Side-chain edits in a minibinder against a Bacillota DUF4253 domain-containing protein

The target is a DUF4253 domain-containing protein, possibly just one domain of it: MNQISESMREFLKDEELEIFDNRQHQFSQLANDEEIIVVINLYGEENLYIQTGAESAVLAFGQWRDEYDNSSEDIARLKADISHILNNESYVWTIINAPSFLVGYVYDHKVQYLPCTNLFDWDYSESKEFFTQIAEEEGQQSFLFWDPHHQQLEPSLFLM

The starting binder has 90 residues: GEVKELIAWGYKTDDGKVKITVVVQDKDGDFFVYVFSVPDDKNATVTITDDNFTVTVIKEVVYFGGKRYLLVKADANGKEIFRFVKDDDN

Co-folded model of the target and the binder:
Amino acid sequence: MNQISESMREFLKDEELEIFDNRQHQFSQLANDEEIIVVINLYGEENLYIQTGAESAVLAFGQWRDEYDNSSEDIARLKADISHILNNESYVWTIINAPSFLVGYVYDHKVQYLPCTNLFDWDYSESKEFFTQIAEEEGQQSFLFWDPHHQQLEPSLFLM
Amino acid sequence: GEVKELIAWGYKTDDGKVKITVVVQDKDGDFFVYVFSVPDDKNATVTITDDNFTVTVIKEVVYFGGKRYLLVKADANGKEIFRFVKDDDN
Repeated sequence: MNQISESMREFLKDEELEIFDNRQHQFSQLANDEEIIVVINLYGEENLYIQTGAESAVLAFGQWRDEYDNSSEDIARLKADISHILNNESYVWTIINAPSFLVGYVYDHKVQYLPCTNLFDWDYSESKEFFTQIAEEEGQQSFLFWDPHHQQLEPSLFLM
Repeated sequence: GEVKELIAWGYKTDDGKVKITVVVQDKDGDFFVYVFSVPDDKNATVTITDDNFTVTVIKEVVYFGGKRYLLVKADANGKEIFRFVKDDDN
């Protein structure tokens, strides 16, 4: 078990969370220094996935994912992102206008795009016009929350 | 085995490739993981077969509005999921 996984297991230590991990099951293709932790979604169909290695982690939810290194700052960011998703304080915004596809992670009215992806130094203020234009050009939008009940909120609550 | 759910994600590794992780949940609730390493700058189709599943990943580079995107599709034993992954300008 790597140090990031140990930290995540302690962080996710909650009797109300259903956790599935590779210590309970053999993962056929996982490298020796990697682990996957699954937080089972009891409200919706999309689980939360955490892939950890010796020096980095990936958090995945629906169409969105992010990368974290093993610094204290990034481990804190990973824990925060998990908490925001599980508490329905953040969501994944997807715009599809085939063949085009855009994904954003939205928290506190700010859109964070994937750090390893480059829609040109993405932040909410710089990317809003681009997302709005694609959505207005007949793009189909989706808003993925941990609890699907939150997906019925007015879309205007997620725009500035 | 029989597939209940399939999810996939990817990220770039230091060697200039894209690592794609596919997680398969079977109908008994067990999870199986498959990891693919594919070139960042071109299309790829890769299959892994073990005793439980045959898993195929199709990765494509797609351009829209002058921006580069990765399109990922994964299949496990005929159950298919369609995934988009936004990527950096390279």

The site lies mostly on the target's strands. Binder F31 sits against target F20, F27, V38, I40 and Y49, while binder W9 lies across target Y49, Q51, V58, A60 and R65. The binder's seventh strand runs past target G62, Q63 and F101. All structures and binding effects here come from computation, not measurement. Every edit is on the binder, and each variant is built from and compared with the incumbent, the best design so far.

On this prediction, I7L/K86Q would make binding weaker than the start. Leucine still rests on target Y49, and position 86 trades glancing contacts with target L114, T117 and W122 for firmer contact with L114 alone. The binder also shifts, and neither edit can be singled out.

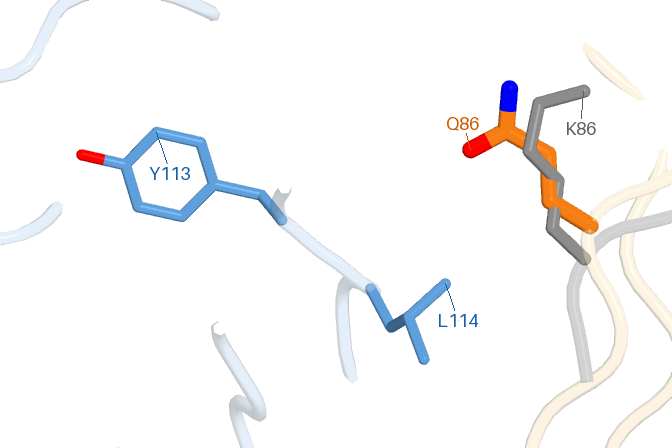
K86Q near target Y113 and L114, with the old binder overlaid on the new pose, the old side chain gray, the new one orange and target residues blue. The close-ups each come from a single predicted structure, whose polar contacts are dashed; the text goes by what most predictions agree on, which may be fewer bonds.

Variant K67M gives predicted affinity on a par with the start, which stays the incumbent. Lysine leans on target F120, whereas methionine finds no lasting partner, so that contact seems to be worth little.

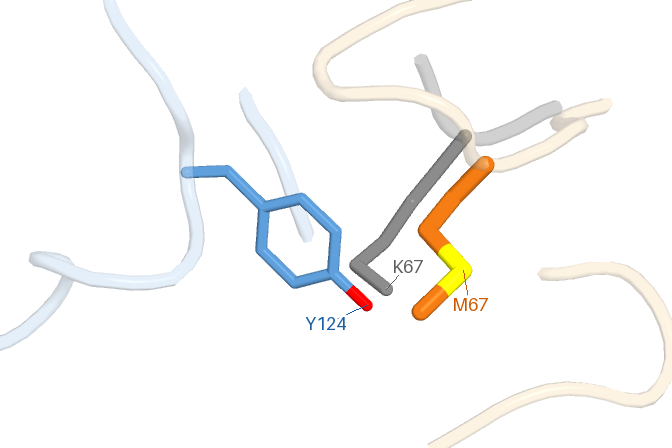
K67M and target Y124, with the old binder overlaid on the new pose.

What happens to predicted binding with E5F/K67L is that it goes down. Binder E5 hydrogen-bonds to target N47 and binder K67 touches target F120, but the variant cannot be placed reliably. Phenylalanine may be a poor fit for the polar surroundings of position 5.

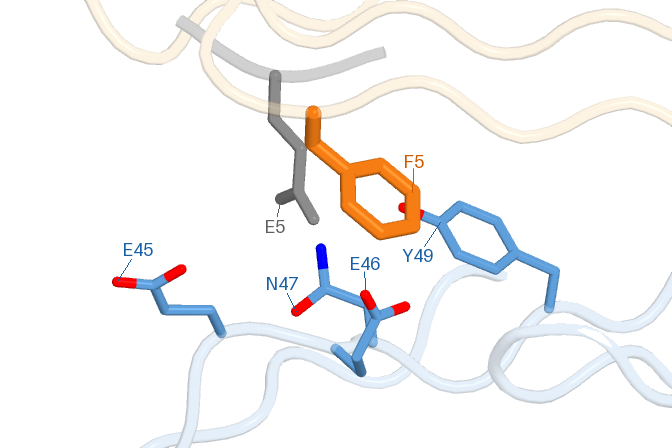
E5F beside target E45, E46, N47 and Y49.

By the model's reckoning, R83F is a far stronger binder than the start, and it becomes the incumbent. Arginine hydrogen-bonds to the backbone of target G62 and lies against Q63. Phenylalanine rests on target R65 instead, and the binder moves so that its A8 gains a backbone hydrogen bond to R65. Plausibly, an aromatic ring suits that target arginine better than another positive charge does.

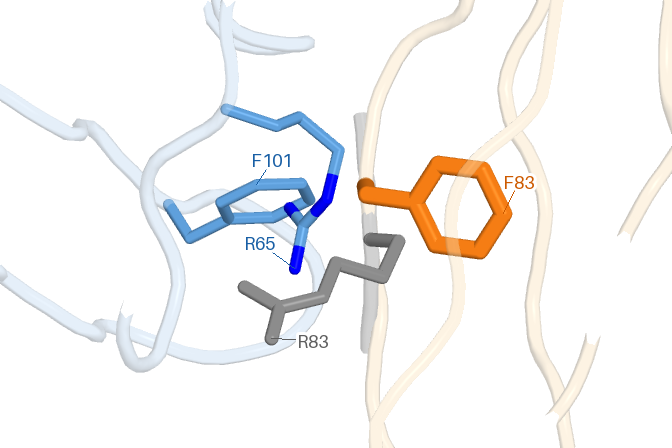
R83F near target R65 and F101, with the old binder overlaid on the new pose.

With F64M/F83N on the binder, computed binding is down against the incumbent. Methionine reaches target W122, where binder F64 now has no stable contact. Asparagine stays against target R65 and hydrogen-bonds to it. Binder F82 and F84 gain backbone hydrogen bonds to target Q63 and R65 respectively, while binder A8 loses its own. The extra polar contacts may not make up for the missing ring at 83.

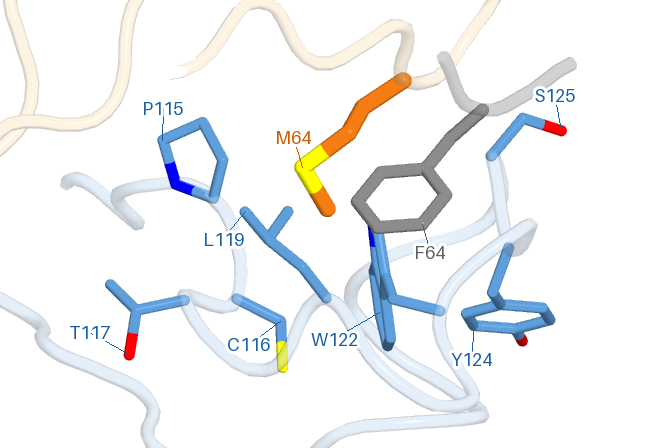
F64M among target P115, C116, L119 and W122.

The prediction is that F31L/F83L would make binding far weaker. It removes both the ring in the hydrophobic patch around target F20 and F27 and the ring on target R65, and no dependable binding mode emerges. Leucine is probably too small at one or both positions.

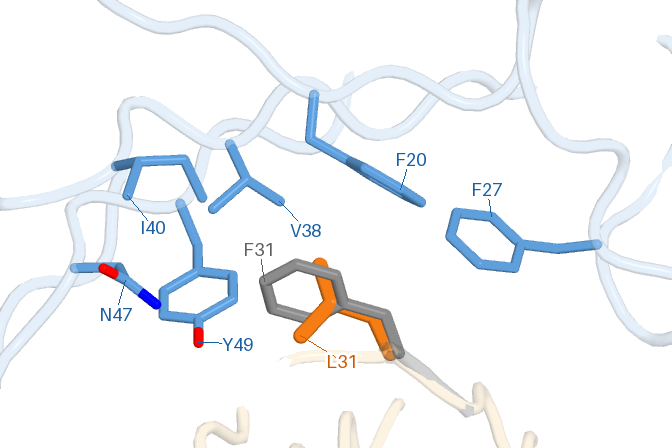
F31L overlaid on the earlier pose, near target F20, F27, V38, I40 and Y49.

Variant A8Q/V35L brings a predicted affinity loss. Glutamine keeps the backbone hydrogen bond to target R65. Leucine adds contact with target L30 but gives up valine's backbone hydrogen bond to target Q29. The binder repositions, losing its K19 salt bridge to target E34 and its F82 contact with target F101, so the added bulk may be unseating it.

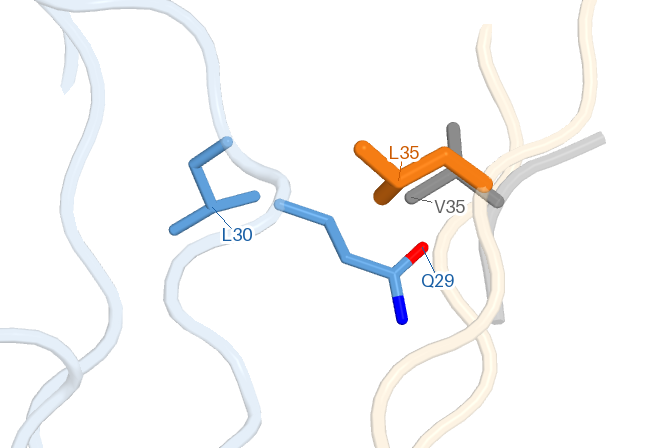
V35L beside target Q29 and L30.

With E5R/F31L, modelled binding goes down sharply. In the incumbent, binder E5 hydrogen-bonds to target N47 and Y49 and binder F31 covers the hydrophobic patch, whereas the variant has no trustworthy placement. Arginine might complement target E46, but any such benefit fails to rescue this pair.

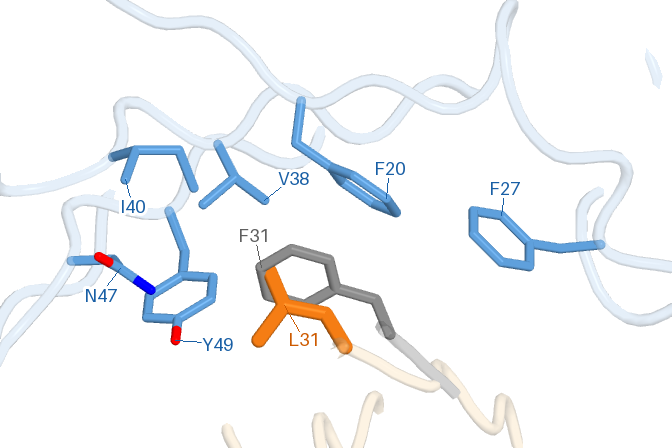
F31L amid target F20, F27, V38, I40 and Y49.

The model makes E5N/A8Y a far weaker binder than the incumbent. Asparagine removes the like charge beside target E46, but it loses the hydrogen bonds to target N47 and Y49 and only grazes that region. Tyrosine keeps the backbone bond to target R65, while binder F31 loses touch with target F27. Missing hydrogen bonds and crowding at 8 could both contribute.

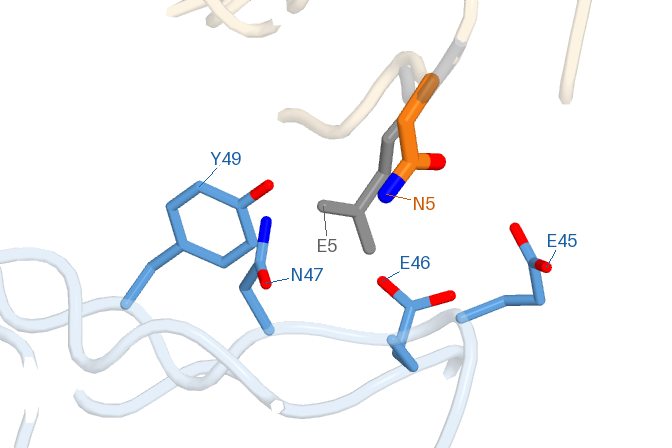
E5N near target E45, E46, N47 and Y49.

W9M/F31L on the binder sends expected binding far below the incumbent's. Tryptophan spans target I36, Y49, Q51, V58, A60 and R65 and hydrogen-bonds to Q51. With that ring and binder F31 both replaced, no convincing complex forms, probably because the smaller side chains cannot cover the same surface.

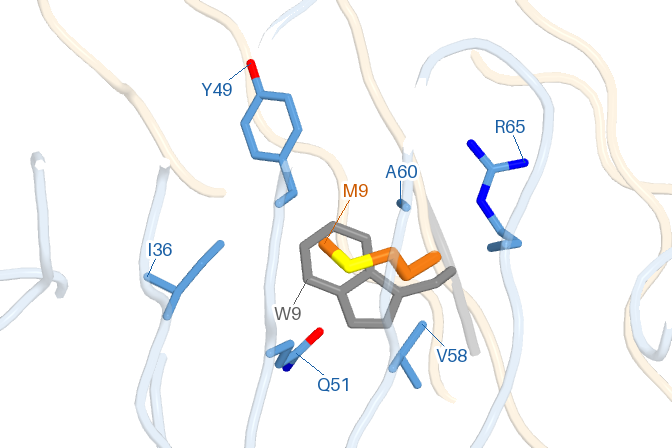
W9M against target I36, Y49, Q51, V58, A60 and R65.

On this prediction, K19R would make binding essentially no different, so it is not kept. Both side chains form the salt bridge with target E34, suggesting that either positive group will serve.

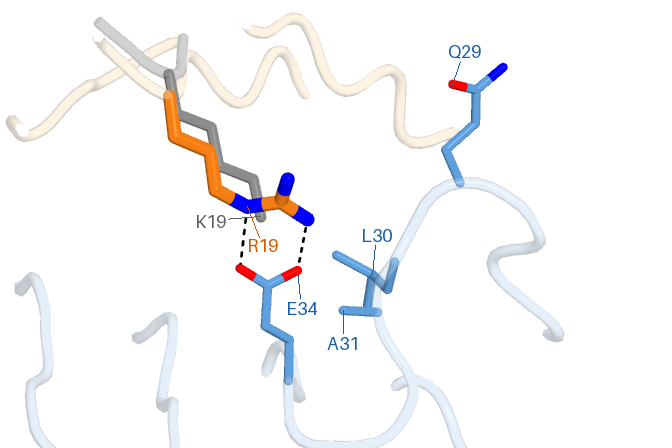
K19R with target Q29, L30, A31 and E34.

Variant F82M comes out near parity in predicted affinity, and the incumbent stands. Methionine lies against target F101 as phenylalanine does, so this contact apparently does not require a ring.

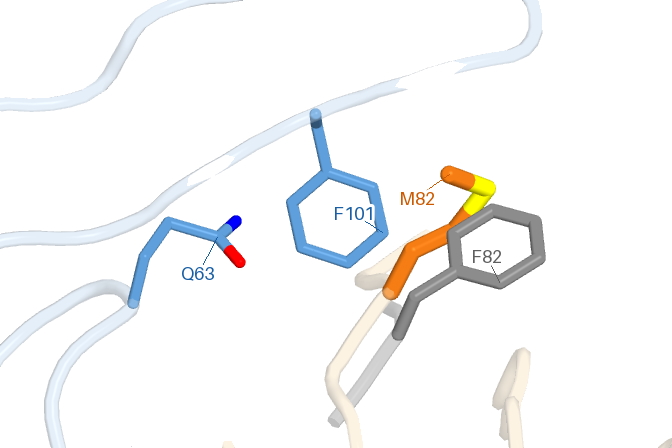
F82M beside target Q63 and F101.

What F31N/F64L does to computed binding is lower it steeply. Of the hydrophobic patch, asparagine holds on to target F27 alone, and binder E5 loses its hydrogen bonds to target N47 and Y49. Position 64 goes from no stable contact to brushing target N118. A small polar group in a greasy patch is the likelier culprit, though the edits are not separated.

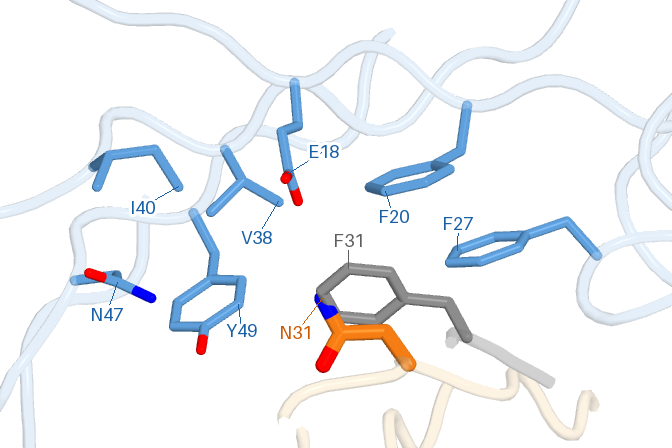
F31N among target F20, F27, V38, I40 and Y49.

By the model's reckoning, E5S/Y11I binds more strongly than the incumbent, and both edits are carried forward with R83F. Serine gives up the hydrogen bonds to target N47, but keeps one to Y49 and puts no negative charge next to E46. Isoleucine exchanges tyrosine's hydrogen bond to target E34 for packing against target V58 and E67. Less repulsion, better packing or both could explain the gain.

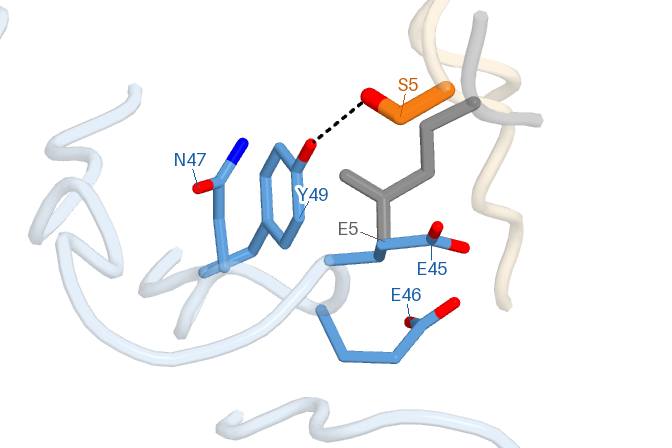
E5S alongside target E45, E46, N47 and Y49.

With I7N on the binder, predicted binding is about flat against the new incumbent, so isoleucine stays. Asparagine keeps contact with target Y49, loses A60, and hydrogen-bonds to target R65 and the G62 backbone. Binder F31 also comes off target Y49, so polar gains may be cancelling packing losses.

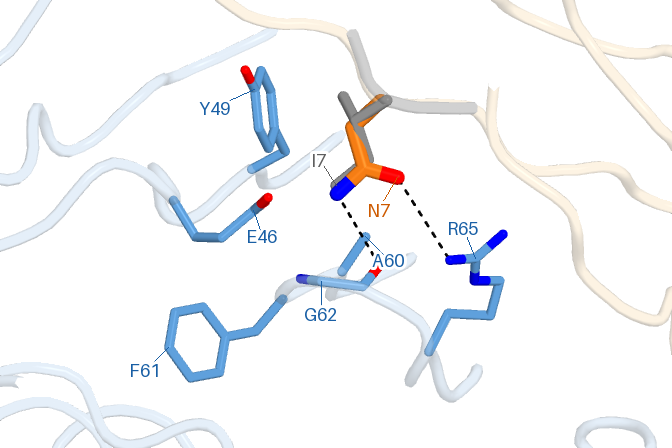
I7N near target Y49, A60, G62 and R65.

As predicted here, A8D/K67Q would make binding far weaker. Aspartate keeps the backbone bond to target R65 and adds a salt bridge to it, and binder W9 gains contact with the same arginine. Position 67 has no lasting partner before or after. These contacts do not explain the drop.

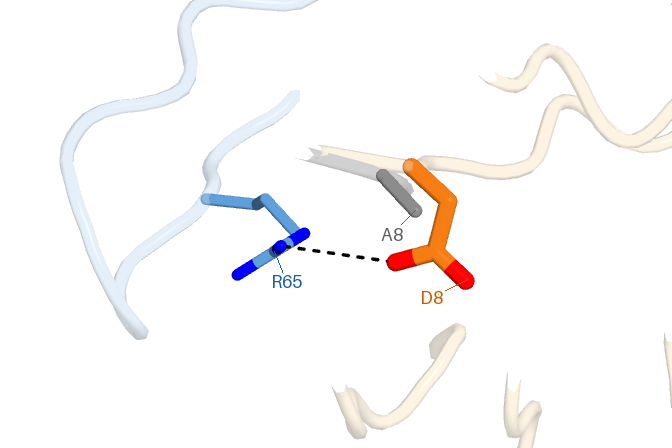
A8D next to target R65.

Variant W9D shows a large loss in predicted affinity. Tryptophan covers target I36, Y49, Q51, V58 and A60 and hydrogen-bonds to Q51, and with aspartate the binder cannot be placed with any certainty. This edit isolates position 9, where a short, charged side chain is presumably ill suited to a mostly nonpolar surface.

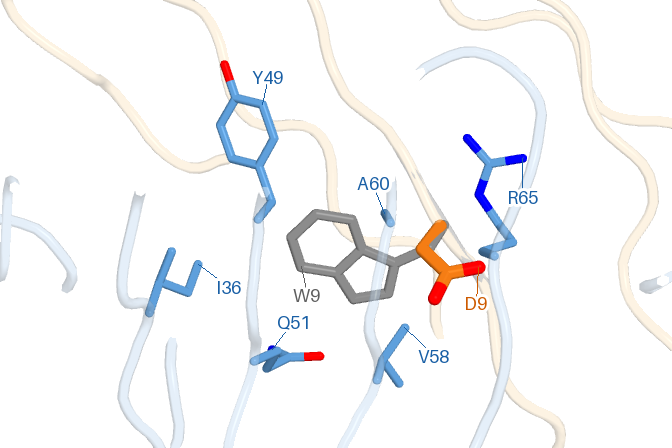
W9D overlaid on the earlier pose, near target I36, Y49, Q51, V58, A60 and R65.

The best design overall is E5S/Y11I/R83F, which has a confidently modelled interface and is predicted to bind far better than the start: GEVKSLIAWGIKTDDGKVKITVVVQDKDGDFFVYVFSVPDDKNATVTITDDNFTVTVIKEVVYFGGKRYLLVKADANGKEIFFFVKDDDN

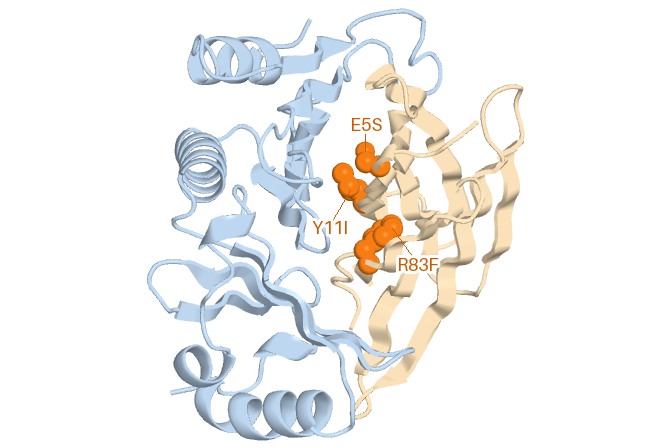
The final complex, with the target pale blue, the binder pale orange and the side chains changed by E5S/Y11I/R83F as orange spheres.

For this target, the predictions favor aromatic side chains at binder positions 9, 31 and 83: tryptophan over target Y49, Q51 and V58, phenylalanine in the patch around target F20 and F27, and phenylalanine against target R65. Single edits support 9 and 83. Every replacement at 31 fares far worse, though always with a second edit.

Around those anchors, they favor a small, neutral side chain at binder position 5 that hydrogen-bonds to target Y49, paired with isoleucine at 11. Alanine is the safest choice at 8, which binds through its backbone, since every variant with something larger there loses, again alongside other edits. There is latitude for isoleucine or asparagine at 7, lysine or arginine at 19, and phenylalanine or methionine at 82. The predictions argue against shrinking the aromatic anchors or making them polar, and against assuming that an added hydrogen bond or salt bridge means tighter binding.